Designing a nanobody against a ribosome-associated heat shock protein

The target is the Sphingomonadales ribosome-associated heat shock protein implicated in recycling the 50S subunit: MRLDRLLVYLRLARTRSRACAFIEEGHIRLNGRHVRRAKEEIGIGDILVLPWGDGVRIIEILSLPDRRGPPGMARSHYRELDRSAQSAIAPNQTDD

The starting binder is this nanobody, numbered sequentially along its chain: QVQLQESGGGLVQAGGSLRLSCATSTHSDGIAIMAWFRQAPGKEREFVAVLLLRSGSTDYANSVKNRFTISRDNAKNTVYLQMNSLKPEDTAVYYCAASDFDLLVTVEKLYINWGQGTQVTVSS

All structures and binding outcomes here come from computation, not measurement.

Problem. The binder takes phenylalanine in place of Leu103, serine in place of Val105 and isoleucine in place of Val107, all in CDR3. Leu103 grazes target Val56 and Arg83, Val105 grazes target Ile58 and Arg83, and Val107 rests on target Ile47 and Leu81. How does this design fare?

Solution. It outperforms the starting binder in silico and becomes the working design. In a shifted pose, Phe103 covers target Val49, Val56 and Ile58, Ile107 meets target Ile58 and Leu81, and Ser105 brushes target Arg83. Binder Phe101 and Leu110 lose some packing. The aromatic ring plausibly suits this hydrophobic strand surface, though no substitution is tested alone.

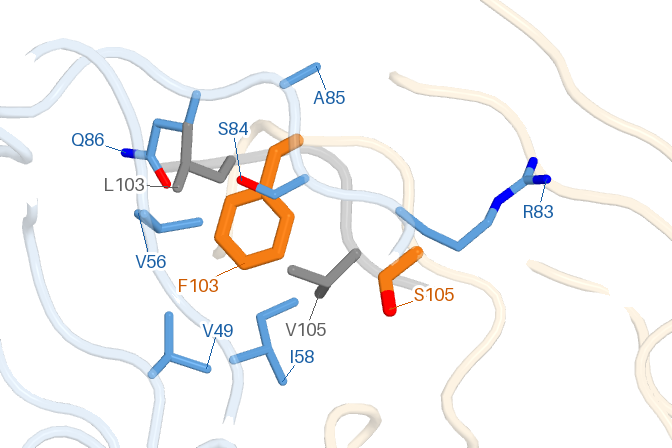
Phenylalanine in place of Leu103 and serine in place of Val105 near target Val49, Val56, Ile58 and Arg83, with old side chains gray, new ones orange and target residues blue. Dashes in these pictures mark polar contacts in a single prediction; some don't hold up in repeat predictions, and the text doesn't count them.

Problem. Binder Asp100 forms a salt bridge with target Arg29, while binder Thr106 brushes target Arg83. What follows from asparagine in place of Asp100 and aspartate in place of Thr106?

Solution. The pair is predicted to be strongly deleterious and is dropped. No reliable pose emerges. Asparagine keeps aspartate's size without its charge, so losing the salt bridge is a likely cause.

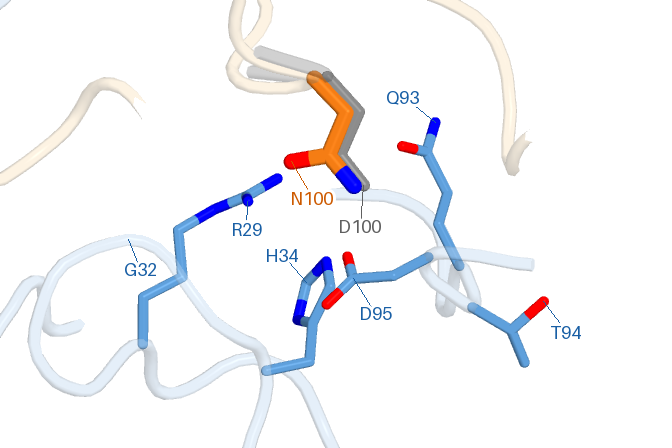
Asparagine in place of Asp100, overlaid on the earlier pose near target Arg29.

Problem. What about leucine in place of Asp100, the partner of target Arg29, with aspartate in place of Phe101, which only skims that arginine?

Solution. This design underperforms badly in silico and is discarded. Its pose is uncertain, but a negative charge one position along apparently cannot compensate.

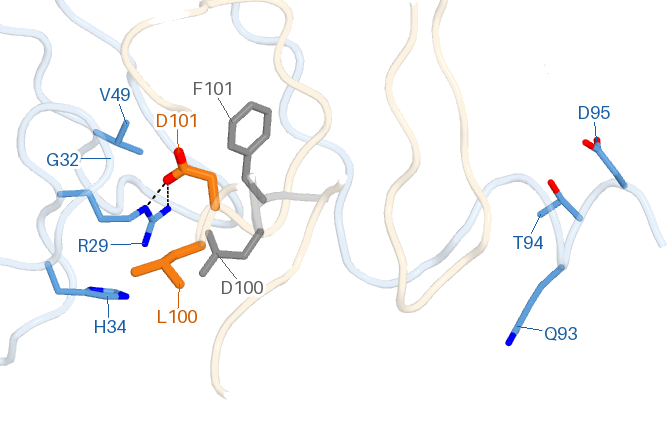
Leucine in place of Asp100 and aspartate in place of Phe101, near target Arg29 and Val49.

Problem. Binder Leu110, in CDR3, lies against target Val49. What does glutamine in place of Leu110 do?

Solution. It is predicted to be highly deleterious, so leucine stays. No dependable pose results; a polar amide probably suits this hydrophobic spot poorly.

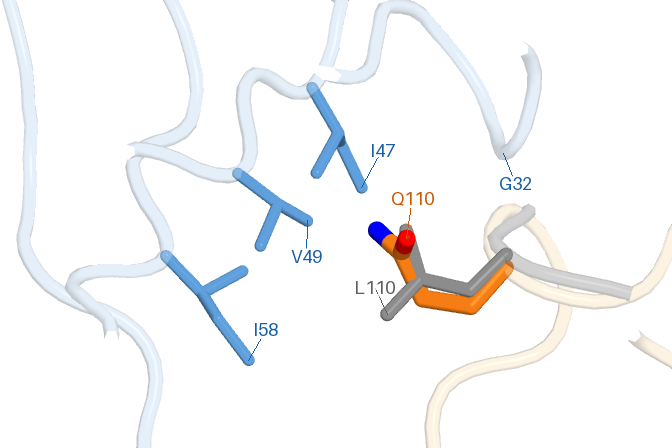
Glutamine in place of Leu110, overlaid on the earlier pose near target Ile47, Val49 and Ile58.

Problem. A design has tyrosine in place of Asp100, isoleucine in place of Thr106 and valine in place of Ile107. The old residues respectively pair with target Arg29, graze target Arg83, and contact target Ile58 and Leu81. What is expected?

Solution. It falls far below the working design in silico and is set aside, with no trustworthy pose. The missing carboxylate is a suspect, although the effects are not separated.

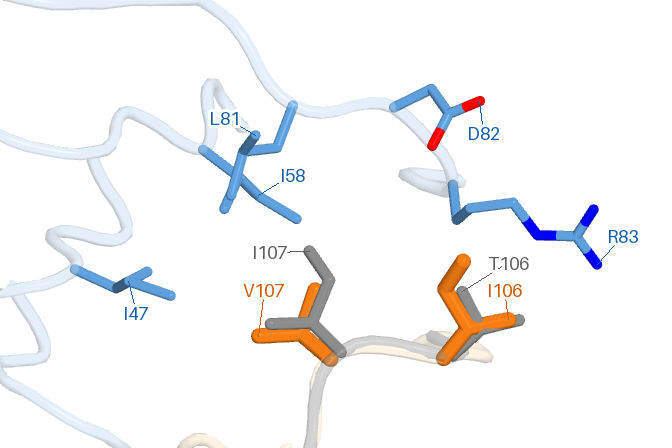
Valine in place of Ile107 and isoleucine in place of Thr106, overlaid on the earlier pose near target Ile58, Leu81 and Arg83.

Problem. Binder Leu104 lightly touches target Arg83 and Ser84. How does phenylalanine in place of Leu104 fare alongside threonine in place of Asp100, at the salt bridge, and leucine in place of Ile107, on target Ile58 and Leu81?

Solution. The combination is predicted to be severely deleterious and is not kept. Its contacts are unresolved, but threonine's hydroxyl presumably cannot replace a charge.

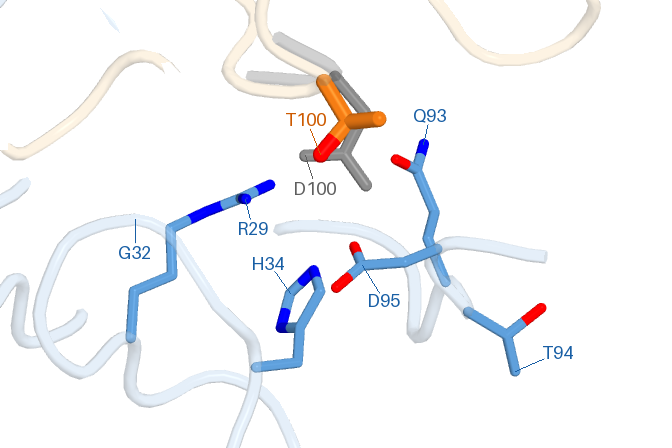
Threonine in place of Asp100, overlaid on the earlier pose near target Arg29.

Problem. Binder Asp59, in CDR2, has no steady contact, while binder Leu104 and Thr106 skim the target around Arg83. What comes of arginine in place of Asp59, glycine in place of Leu104 and tryptophan in place of Thr106?

Solution. The design underperforms in silico, and the working design stands. The new residues only graze target Ala88, Ile58 and Asp82, respectively. As the pose shifts, binder Phe101 gains packing against target Arg29 and Val49, and binder Phe103 loses that valine. Glycine may loosen the loop.

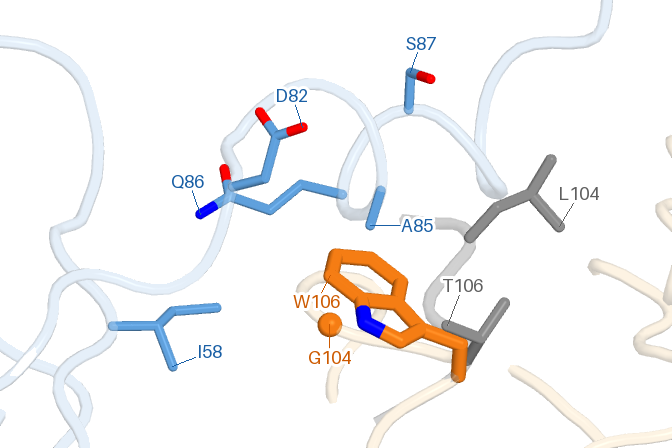
Tryptophan in place of Thr106 and glycine in place of Leu104 near target Ile58 and Asp82, with the old binder overlaid on the new pose.

Problem. What happens with just alanine in place of Asp100, opposite target Arg29?

Solution. The substitution is predicted to be strongly deleterious and is rejected. No convincing pose remains. This isolates position 100 and suggests that its salt bridge anchors the loop.

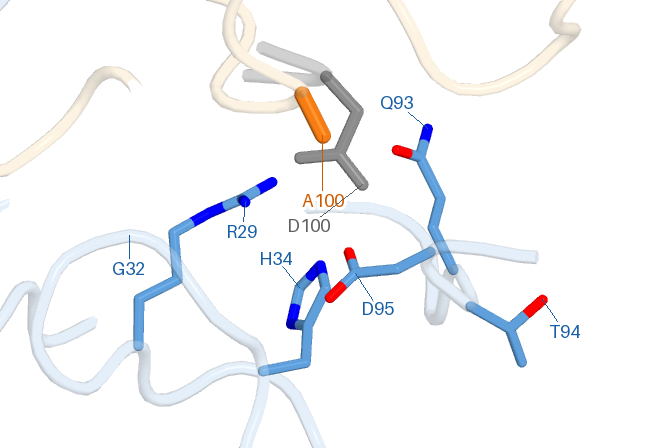
Alanine in place of Asp100, overlaid on the earlier pose near target Arg29.

Problem. Binder Lys109 hydrogen-bonds to the backbone of target Gly45 and leans on target Ile47. How does glutamine in place of Lys109 fare with valine in place of Asp59, which lacks steady contacts, and serine in place of Leu104, which grazes target Arg83 and Ser84?

Solution. In silico the design underperforms by a wide margin, so it is dropped. It cannot be placed reliably. Losing lysine's reach and charge may matter, but the other substitutions could contribute.

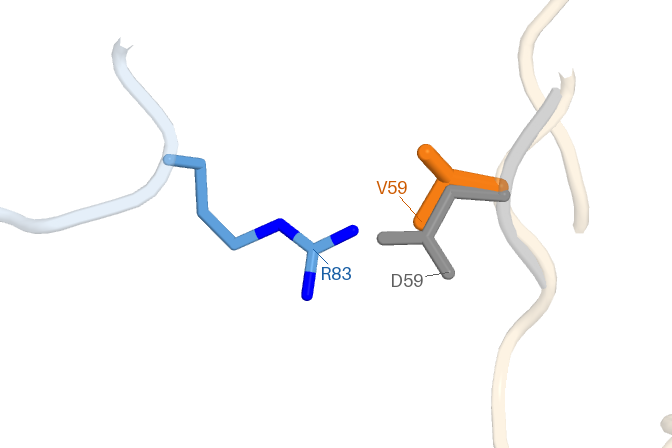
Valine in place of Asp59, overlaid on the earlier pose near target Arg83.

Problem. In CDR3, Asp102 makes no lasting contact, and Ile112 sits against target Gly32. What do methionine in place of Asp102 and valine in place of Ile112 bring?

Solution. Together they are predicted to be highly deleterious, and neither is kept. Met102 finds no steady partner, and Val112 meets target Gly32 and Arg33. Binder Phe101 gains packing against target Arg29, Val49 and Ile58, while binder Phe103 and Leu110 lose that valine, possibly a poor exchange.

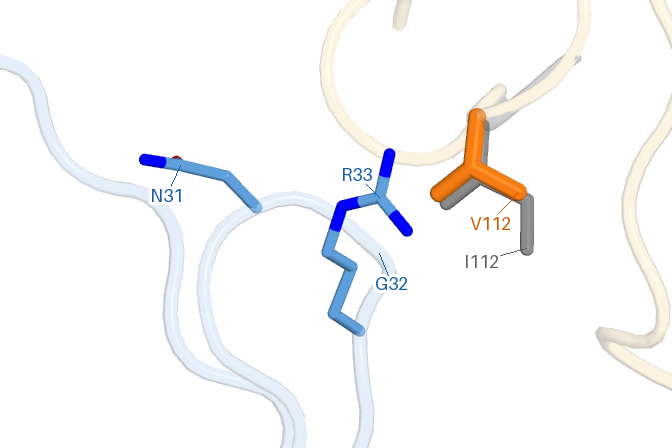
Valine in place of Ile112 near target Gly32 and Arg33, with the old binder overlaid on the new pose.

Problem. Take histidine in place of Asp100, which pairs with target Arg29, and serine in place of Leu104, which skims target Arg83 and Ser84. What results?

Solution. The design greatly underperforms in silico and is discarded, without a credible pose. Mostly neutral histidine is probably a poor partner for arginine, though serine may also cost something.

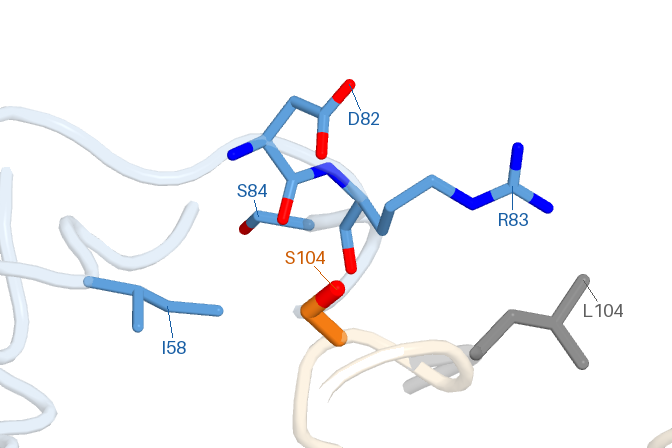
Serine in place of Leu104, overlaid on the earlier pose near target Arg83 and Ser84.

Problem. Binder Leu104 still grazes target Arg83 and Ser84, and binder Ile107 rests on target Ile58 and Leu81. What about valine in place of Leu104 and valine in place of Ile107?

Solution. The pair is predicted to be beneficial and enters the working design. The pose shifts: Val104 brushes target Ala85 and Gln86, and Val107 lies on target Ile47 and Leu81. Binder Ser105 and Thr106 gain hydrogen bonds to target Asp82, which may explain the improvement. Valine at 107 thus seems an unlikely culprit in the earlier tyrosine design.

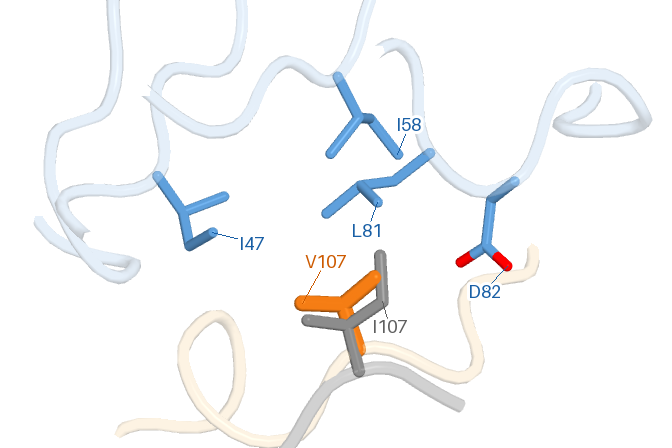
Valine in place of Ile107, near target Ile47, Ile58, Leu81 and Asp82.

Problem. A design carries glycine in place of Asp100, glutamine in place of Asp102 and leucine in place of Thr106. The old residues respectively pair with target Arg29, graze target Ser87 and hydrogen-bond to target Asp82. How does it compare?

Solution. It underperforms heavily in silico and is abandoned. No pose is well defined; removing both the bridging carboxylate and threonine's hydroxyl probably weakens two polar attachments.

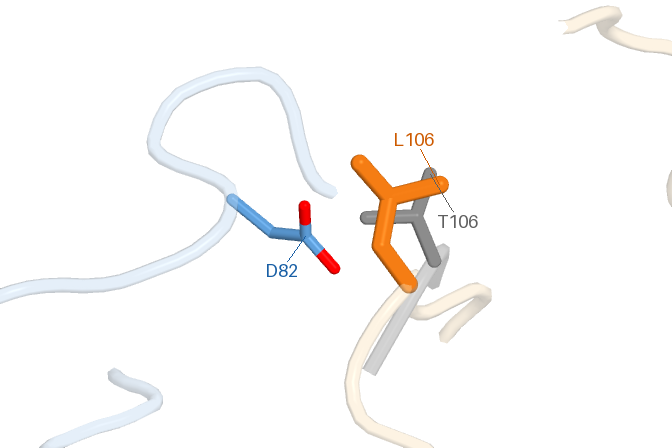
Leucine in place of Thr106, overlaid on the earlier pose near target Asp82.

Problem. Binder Ile33, in CDR1, has no steady target contact. What is the effect of valine in place of Ile33?

Solution. It is predicted to be beneficial and is carried forward. Val33 also lacks a steady contact, but the pose shifts and binder Thr106 now packs against target Asp82. Any effect seems indirect, since contacts at position 33 cannot explain it.

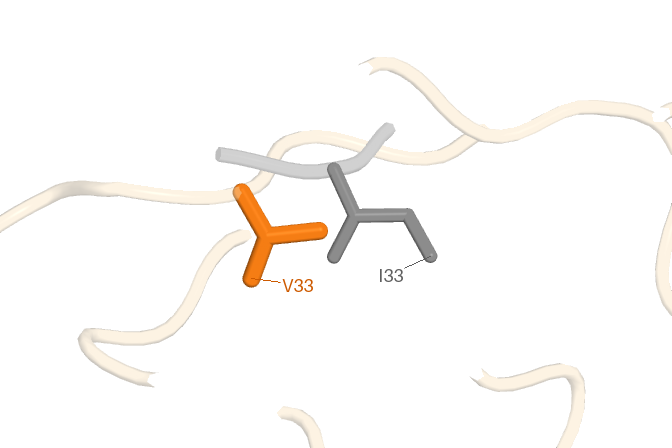
Valine in place of Ile33, with no target residue close enough to draw.

Problem. How does glutamate in place of Asp100, the salt-bridge partner of target Arg29, perform?

Solution. It underperforms sharply in silico, so aspartate remains. Glu100 makes only glancing contact with the arginine. Charge alone appears insufficient, as the extra methylene probably misplaces the carboxylate.

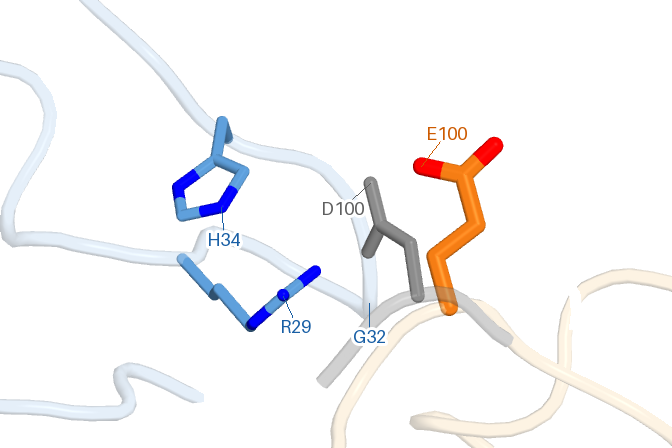
Glutamate in place of Asp100, near target Arg29, Gly32 and His34.

Problem. Binder Asp59 has no steady partner, binder Val104 now skims target Asp82, and binder Ile112 rests on target Gly32. What follows from leucine in place of Asp59, isoleucine in place of Val104 and serine in place of Ile112?

Solution. This design outperforms the working design in silico and replaces it. Ile104 packs against target Ala85 and makes a backbone hydrogen bond to target Gln86. Leu59 brushes that alanine, while Ser112 has no steady contact. The added hold on the helix may outweigh the lost packing, though credit cannot be assigned singly.

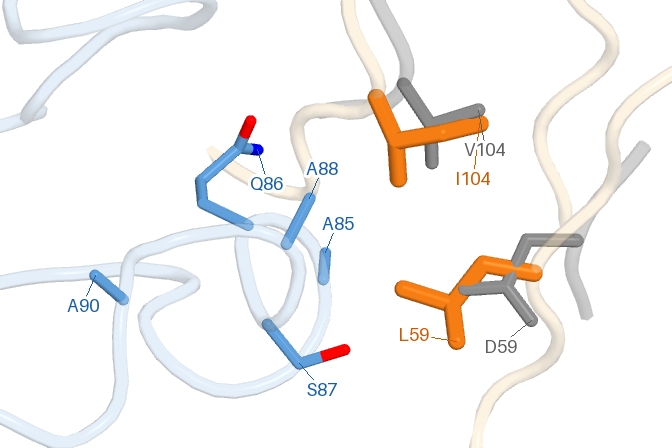
Isoleucine in place of Val104 and leucine in place of Asp59, near target Ala85 and Gln86.

Problem. Binder Asp100 pairs with target Arg29, binder Phe103 covers target Val49, Val56 and Ile58, and binder Leu110 contacts target Asn31, Ile47, Val49 and Ile58. What about glutamate in place of Asp100, valine in place of Phe103 and asparagine in place of Leu110?

Solution. The set is predicted to be severely deleterious and is rejected, with no reliable pose. Glutamate already fares poorly alone, and smaller or polar side chains probably cover the hydrophobic patch less well.

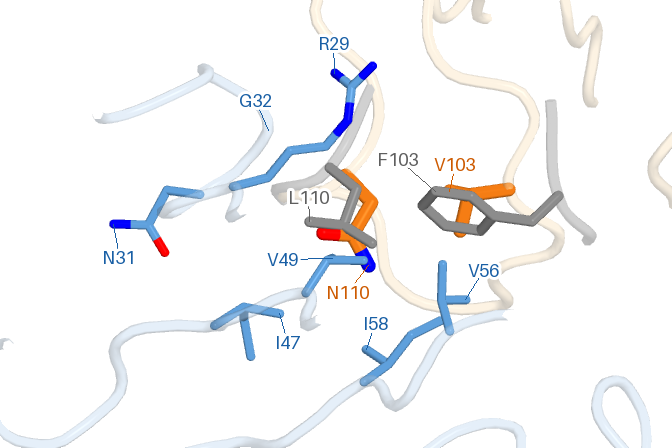
Valine in place of Phe103 and asparagine in place of Leu110, overlaid on the earlier pose near target Ile47, Val49, Val56 and Ile58.

The best design overall has a confidently modelled interface and far outperforms the start in silico, differing from it by Val33, Leu59, Phe103, Ile104, Ser105 and Ser112: QVQLQESGGGLVQAGGSLRLSCATSTHSDGIAVMAWFRQAPGKEREFVAVLLLRSGSTLYANSVKNRFTISRDNAKNTVYLQMNSLKPEDTAVYYCAASDFDFISTVEKLYSNWGQGTQVTVSS

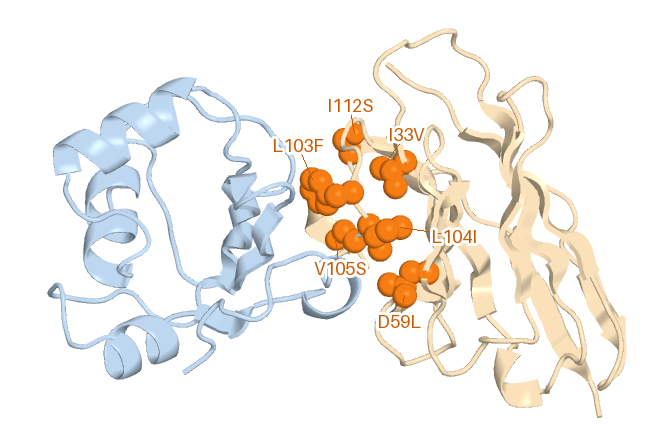
The final complex, with the target pale blue, the binder pale orange and side chains that differ from the start as orange spheres.

The predictions favor an interface carried by CDR3. Binder position 100 calls for aspartate opposite target Arg29, where even glutamate falls short. Aromatic Phe103 and aliphatic Val107 and Leu110 cover the hydrophobic surface of target Ile47, Val49, Val56, Ile58 and Leu81. Small hydroxyl-bearing Ser105 and Thr106 suit target Asp82, branched Ile104 meets target Ala85 and Gln86, and long Lys109 reaches target Gly45 and Ile47. Of these preferences, only those at 100 and 110 rest on single substitutions.

The predictions argue against replacing binder Asp100 or making binder position 110 polar. More tentatively, they disfavor glycine or serine at binder position 104 and the loss of binder Phe103, Thr106 or Lys109.